User: What surface does this minibinder cover on its target, a helix-turn-helix transcriptional regulator from Eubacteriales?

Target: MQSYERKQGRQMPQFVQTEQQRELIESLVRELPLYRKKMHMSQAELGDAIGKSRQKISEMERGAAPLGWDTYLAILMVLGAHGVLEPRGRDAERLAATGKLIGGRIRL

Starting binder: HLSKRELIKLLAKIAIEYMKEKLANDEADPEAKLKIMEFMRDIVREYGLEELAREFEEIIRELRERMQ

Modelled complex:
């Protein structure tokens, strides 16, 4: 009945880098309404692009629901595709940090 | 100093590796992930990143098989 030992074969290590992921996600969420405005997207339209309901997007923007790493990456793809990510400044720093975190933690 | 193409390429590689891991561990929800993967495939194709697009197509195929 309890198969938690089986799930550990995937290995979910307790890395200090979880704080870094949280900071990146929180930084993105804080600016998400601004990015949506630049893209001329409603919460419903952003949700449609990434497979989330409007209510879920609203909850994530208010901090009422967690935003997972895969959703964070999907949102970055939307922003990049719509041309609202600048190749320098805060946007570039967030992207570089995202790449380093994932690249240095591929098995992580 | 990333170009838009380099940025999309980096994000796509990260997403592909992440999804392959979730699929290998049987942890992907096919209905929740299919639309996102199709969107990412289309984006990388717009930037001429055909090898990455094929990677997304394989992921999409696996997700659809699990939904059947």
């Amino acid at each position: 009945m309890q198969s938690y030992e089986r799930k550990q074969g995937r290995q979910m290590p307790q890395f200090v880098q979880t704080e870094q992921q949280r900071e990146l996600i929180e930084s993105l969420v804080r600016e998400l309404p601004l990015y949506r405005k630049k893209m001329h997207m409603s919460q419903a339209e952003l949700g449609d692009a990434i497979g989330k309901s409007r209510q879920k997007i609203s909850e994530m923007e208010r901090g009422a629901a967690p935003l997972g790493w895969d959703t964070y990456l999907a949102i970055l793809m939307v922003l990049g595709a719509h041309g609202v990510l600048e190749p320098r400044g805060r946007d570039a720093e967030r992207l570089a940090a995202t790449g380093k975190l994932i690249g240095g933690r591929i098995r992580l | 100093h990333l170009s838009k193409r380099e940025l999309i390429k980096l994000l796509a590689k990260i997403a592909i590796e992440y999804m392959k891991e979730k699929l290998a561990n049987d942890e992907a929800d096919p209905e929740a992930k299919l639309k996102i993967m199709e969107f990412m495939r289309d984006i990388v194709r717009e930037y001429g990143l055909e090898e990455l697009a094929r990677e997304f197509e394989e992921i999409i195929r696996e997700l659809r098989e699990r939904m059947q």

Model: Two binder helices lie across a largely nonpolar patch, formed mainly by the target's stretch from Asp70 to Leu85 and by its Leu95, Ile102 and Ile106. All structures and binding effects here are computed estimates, untested by experiment.

User: Would threonine in place of the binder's Leu11, with leucine for Glu17, likely compromise its hold?

Model: Yes, the predicted hold weakens. Leu11 rests against target Leu76, Met77 and Leu95, and Glu17 against target Ile106. The mutant cannot be placed reliably, but small, polar threonine plausibly suits that greasy cluster poorly.

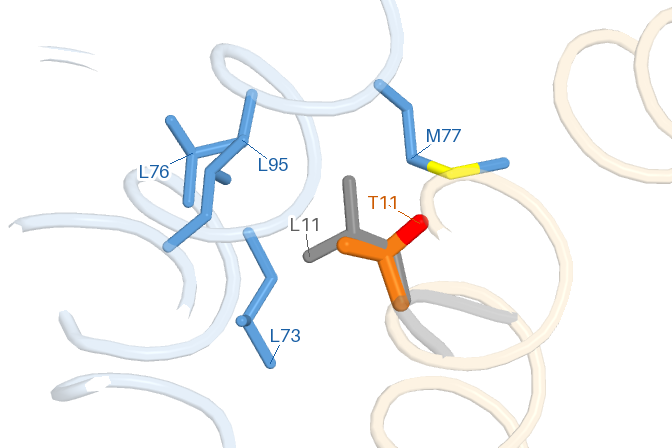
Threonine for Leu11, overlaid on the earlier pose near target Leu76, Met77 and Leu95, with the old side chain gray, the new orange and target residues blue. These views use one predicted model apiece and draw its polar contacts as dashes; the description keeps to bonds found in a majority of the models.

User: Would you expect phenylalanine in place of Leu11, aspartate for Glu21 and lysine for Glu27 to help engagement?

Model: No, they should hinder it, and no dependable pose emerges. Of these binder residues, only Leu11 steadily touches the target, so an ill-fitting ring is a reasonable suspect.

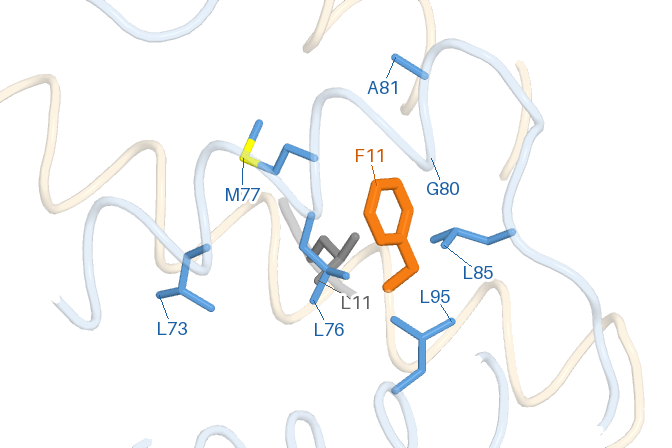
Phenylalanine for Leu11, with target Leu76, Met77 and Leu95.

User: What's the verdict on isoleucine in place of Leu7, with glutamine for Lys33?

Model: Neutral, with predicted binding about unchanged. Binder position 7 keeps target Leu95 but loses Leu85, and the salt bridge from position 33 to target Asp70 disappears. That charge pair seems dispensable.

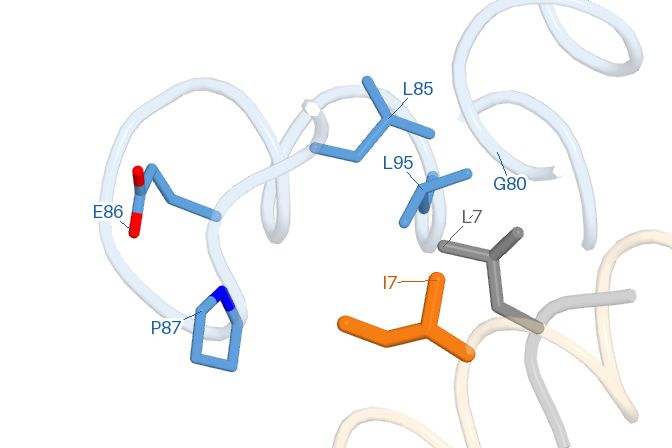
Isoleucine for Leu7, with target Leu85 and Leu95.

User: Would glutamine in place of Glu27, leucine for Met40 and phenylalanine for Ile43 loosen the grip?

Model: Probably, yes. Binder Met40 lies against target Ala74 and Met77, Ile43 against target Ala81, and Glu27 has no steady partner. Branching or extra bulk might fit badly against that helix, but the mutant's placement is too uncertain to tell.

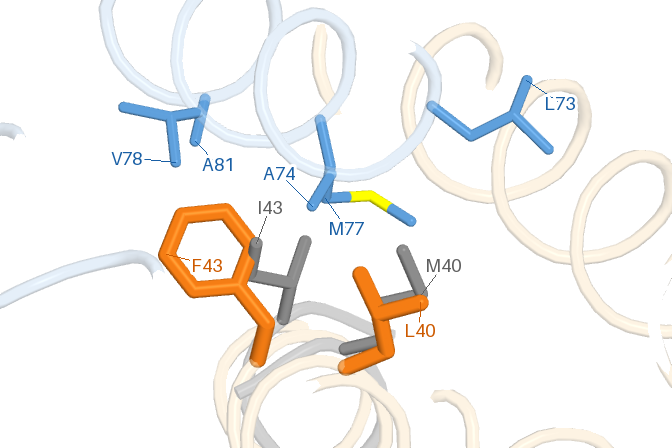
Leucine for Met40 and phenylalanine for Ile43, with target Ala74, Met77 and Ala81.

User: Should glutamine in place of Lys4, alanine for Leu11 and arginine for Lys35 help?

Model: No, engagement should suffer, and the model finds no trustworthy arrangement. The binder's two lysines only graze target Gly83 and Gly51, so the likelier cost is alanine leaving Leu11's nonpolar space unfilled.

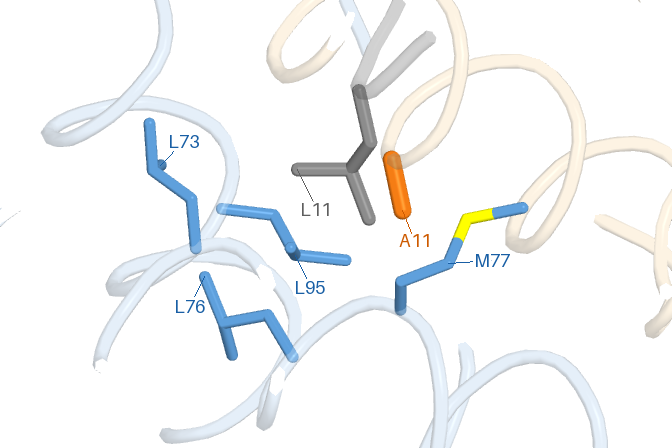
Alanine for Leu11, with target Leu76, Met77 and Leu95.

User: What's the verdict on isoleucine in place of Leu7, with histidine for Met40?

Model: Neutral: computed binding stays about level. The isoleucine retains target Leu85 and Leu95, and the histidine retains target Ala74 and Met77. Added contacts, including a hydrogen bond from binder Lys4 to target Ala81's backbone, bring no net benefit.

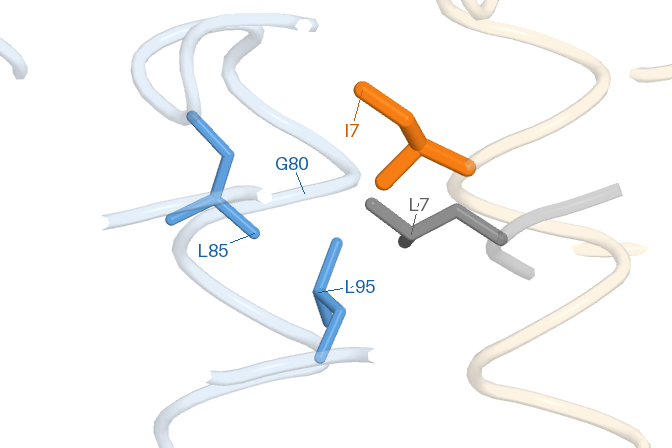
Isoleucine for Leu7, with target Gly80, Leu85 and Leu95.

User: Would arginine in place of Asn25, leucine for Phe39 and histidine for Met40 compromise the hold?

Model: Unlikely; the predicted hold tightens greatly, and all three swaps carry forward into the current lead. The contacts don't explain it. Binder position 39 still meets target Val78, position 40 still meets Ala74 and Met77, and position 25 gives up a glancing touch on target Arg10. Leucine may sit more comfortably than the ring, but no swap can be credited alone.

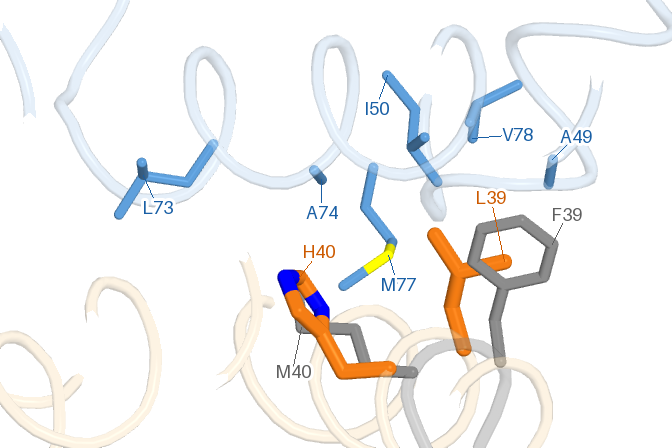
Leucine for Phe39 and histidine for Met40, with target Ala74, Met77 and Val78.

User: On that lead, would you expect isoleucine in place of Leu11, glutamine for Glu17 and glutamate for Tyr18 to help?

Model: No, they should hinder engagement severely. Binder position 11 loses target Leu95, and position 17 moves from target Gly103 to Ile102. Tyr18 covers target Trp69, Asp70 and Leu73; glutamate hydrogen-bonds to Trp69 and touches Leu73 and Ile102, but leaves Asp70. Replacing a broad ring with a negative charge near that aspartate may be costly.

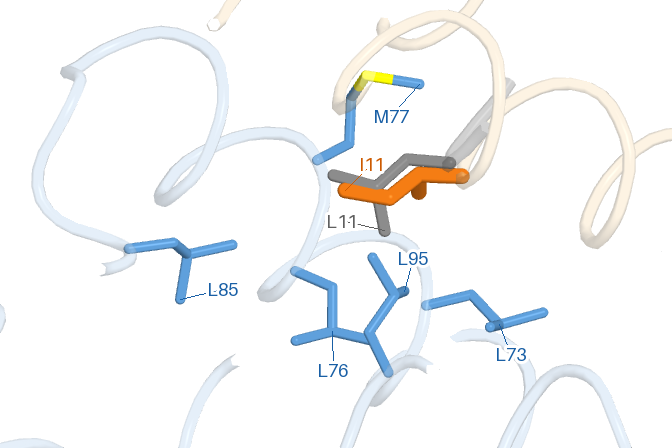
Isoleucine for Leu11, with target Leu76, Met77 and Leu95.

User: What's the verdict on glutamate in place of Leu11, with lysine for Ala12?

Model: Very unfavourable, with much weaker predicted binding. The binder shifts: Glu11 abandons the nonpolar cluster for target Gly80, and position 12 loses its light touch on target Met77. Binder Ile8 also loses Met77 and Gly80. Burying a charge is expensive, which probably explains the movement.

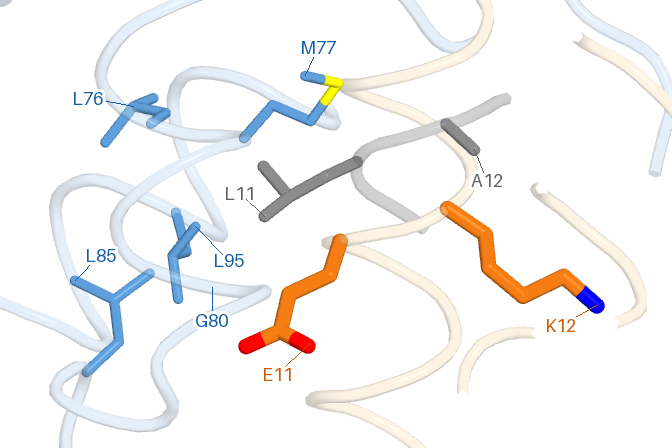
Glutamate for Leu11 and lysine for Ala12, with target Leu76, Met77, Gly80 and Leu95.

User: Would arginine in place of Tyr18, with valine for Ile36, weaken the hold?

Model: Yes, drastically in the prediction. The pose changes, taking position 18 from target Trp69, Asp70 and Leu73 to a hydrogen bond with target Ala81's backbone. Position 36 trades target Ile50, Asp70 and Ala74 for Gly80. The original residues may together help keep the binder aligned.

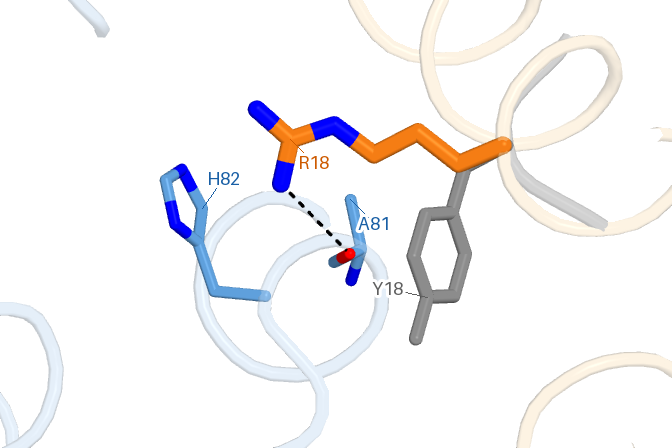
Arginine for Tyr18 near target Ala81 and His82, with the old binder overlaid on the new pose.

User: Should leucine in place of Ala12, with phenylalanine for both Tyr18 and His40, aid engagement?

Model: No, it should be far poorer, with no credible pose. Binder Ala12 and His40 both border target Met77, so larger groups could crowd it. Position 18 also loses its hydroxyl near target Trp69 and Asp70. These effects can't be separated.

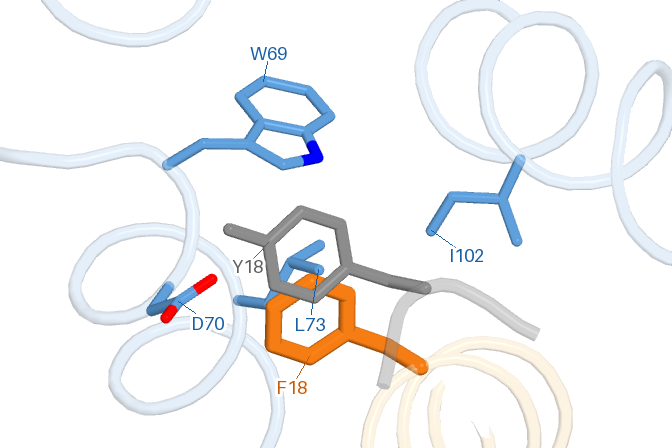
Phenylalanine for Tyr18, with target Trp69, Asp70, Leu73 and Ile102.

User: What's the verdict on arginine in place of both Lys4 and Lys35, with proline for Ile8?

Model: Strongly unfavourable for predicted binding, and the placement is unresolved. In the lead, Lys4 bonds to target Ala81's backbone, Lys35 touches target Gly51, and Ile8 covers target Met77, Gly80 and Ala81. Proline lacks the backbone hydrogen a helix needs, making it the main suspect.

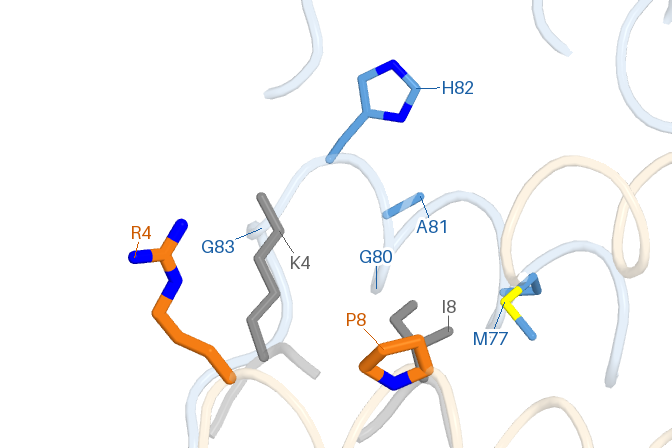
Arginine for Lys4 and proline for Ile8, overlaid on the earlier pose near target Met77, Ala81 and Gly83.

User: Would phenylalanine in place of Leu11, threonine for Tyr18 and glutamate for Lys35 compromise the hold?

Model: Yes, likely by a wide margin. No pose is reliable, but the swaps put a rigid ring in Leu11's cluster, shrink the side chain covering target Trp69 and Leu73, and reverse a charge beside target Gly51. Any could contribute.

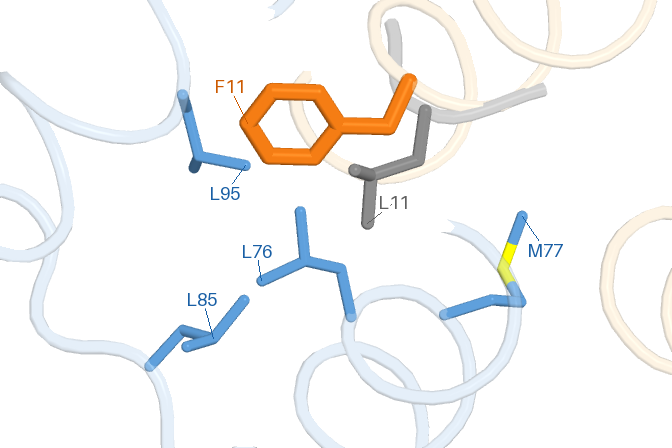
Phenylalanine for Leu11, overlaid on the earlier pose near target Leu76, Met77 and Leu95.

User: Would you expect alanine in place of Leu2, tyrosine for Ile14 and phenylalanine for Tyr47 to help?

Model: No, modelled engagement falls sharply. Tyr14 keeps target Thr98, Gly99 and Ile102 and hydrogen-bonds to target Leu95's backbone, but loses Ile14's contact with target Leu73. Binder positions 2 and 47 lose only faint contacts. The new bond may not repay the lost nonpolar fit.

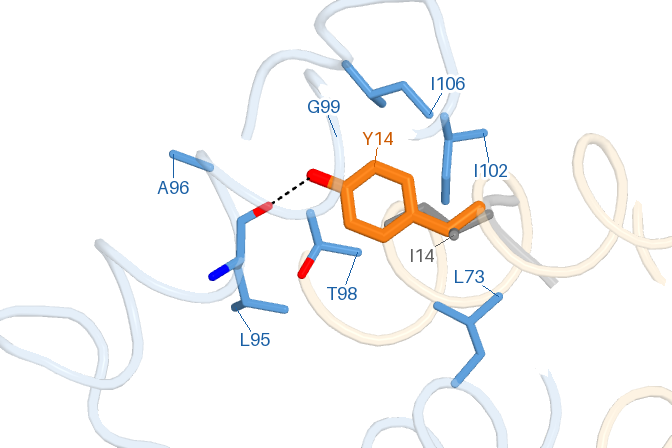
Tyrosine for Ile14, with target Leu73, Leu95, Thr98, Gly99 and Ile102.

User: What's the verdict on arginine in place of Lys33, with asparagine for His40?

Model: Unfavourable, with far weaker computed binding and no convincing pose. Arginine could in principle preserve Lys33's salt bridge to target Asp70, so suspicion leans toward small, polar asparagine covering target Ala74 and Met77 less well than His40.

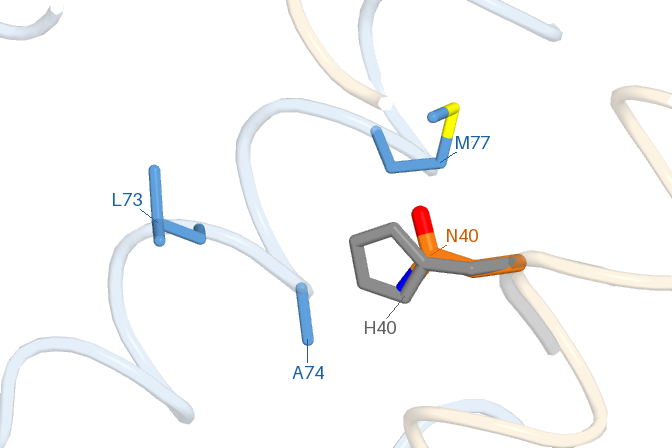
Asparagine for His40, overlaid on the earlier pose near target Leu73, Ala74 and Met77.

User: Would glutamine in place of Lys33, with phenylalanine for Tyr47, loosen the hold?

Model: Unlikely; it would probably tighten, and both swaps join the current lead. Gln33 only brushes target Asp70, giving up the salt bridge. Phe47 settles against target Ala81, which the tyrosine only skimmed. A ring without a hydroxyl may suit that methyl group, though the same swap made no steady contact in the Tyr14 mutant.

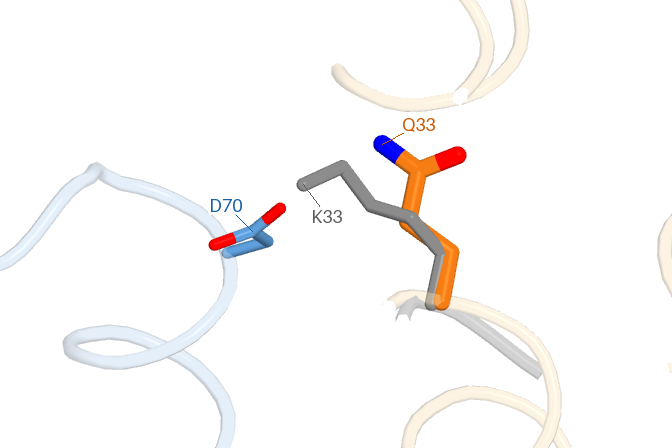
Glutamine for Lys33, with target Asp70.

User: Should arginine in place of Lys4, with isoleucine for Leu7, help this version engage?

Model: Yes, it should, and both enter the current lead. Arg4 lies against target Gly83, giving up the lysine's bond to target Ala81. Ile7 touches target Leu85 and Leu95, where this version's leucine reached only Leu85. Broader nonpolar coverage may help, but earlier Ile7 mutants were neutral, so the gain belongs to the pair in this setting.

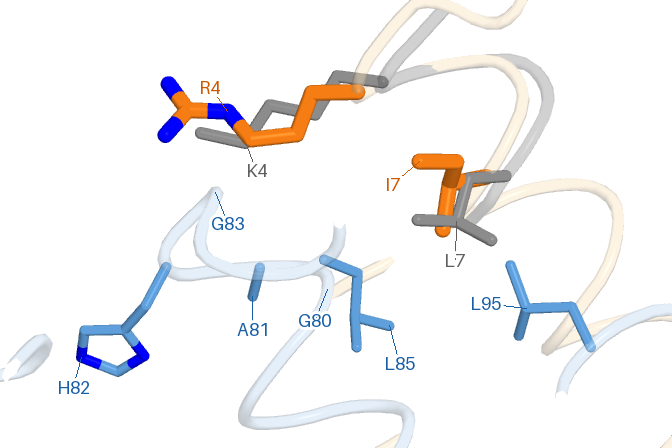
Arginine for Lys4 and isoleucine for Leu7, with target Ala81, Gly83, Leu85 and Leu95.

User: What's the verdict on histidine in place of Gln33, arginine for Leu39 and methionine for His40?

Model: Neutral. Predicted binding is about the same, so the lead stays. His33 keeps the hydrogen bond to target Asp70 that Gln33 makes in the current lead. Arg39 leaves target Val78 for Ala49, Ile50, Gly51 and a bond to Asp48's backbone. Met40 adds target Leu73 and Ala74 to Met77. Binder Tyr18 meanwhile loses target Leu73 and Ile102, so gains and losses may cancel.

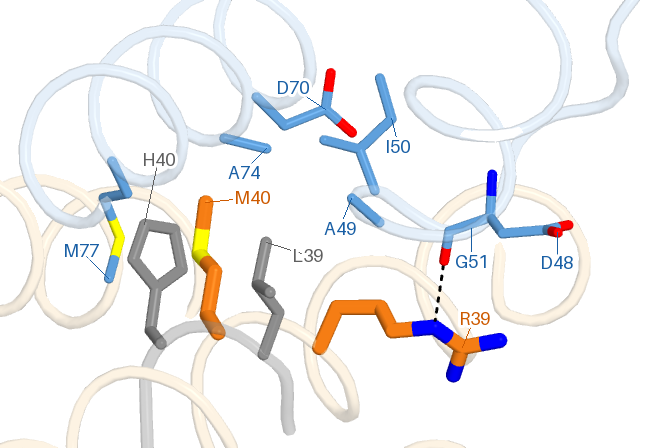
Arginine for Leu39 and methionine for His40, with target Asp48, Ile50, Ala74 and Met77.

User: Which design comes out best overall?

Model: The one carrying Arg4, Ile7, Arg25, Gln33, Leu39, His40 and Phe47, with a confidently modelled interface and far better predicted binding than the start.

Final binder: HLSRREIIKLLAKIAIEYMKEKLARDEADPEAQLKIMELHRDIVREFGLEELAREFEEIIRELRERMQ

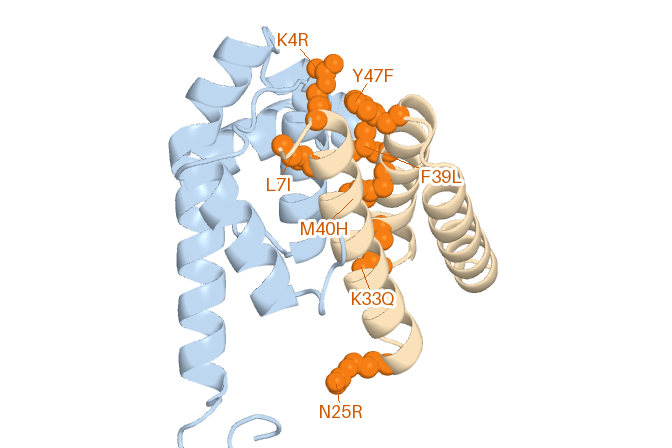
The final complex, with the target pale blue, the binder pale orange and side chains that differ from the start as orange spheres.

User: So what does this target want from a binder?

Model: The predictions favor a nonpolar core on the binder's first helix: Leu11 against target Leu76, Met77 and Leu95, Ile8 against Met77 and Ala81, and Ile14 against Leu73 and Ile102. Tyr18 adds a broad ring over target Trp69 and Asp70. Every mutant altering these positions fares worse, though always with other swaps present. Nearby, the favored pair is binder Arg4 and Ile7, beside target Gly83 and Leu85.

On the second helix, they favor Ile36 by target Ala74, histidine or methionine at 40 by target Met77, and nonpolar Ile43 and Phe47 by target Ala81. Leucine at 39 suits target Val78, though arginine can find other partners. A neutral hydrogen-bonding residue at 33 suffices for target Asp70.

They argue against changing the size, shape or polarity of binder Leu11, putting proline in the first helix, or trading core nonpolar contacts for charges and isolated hydrogen bonds.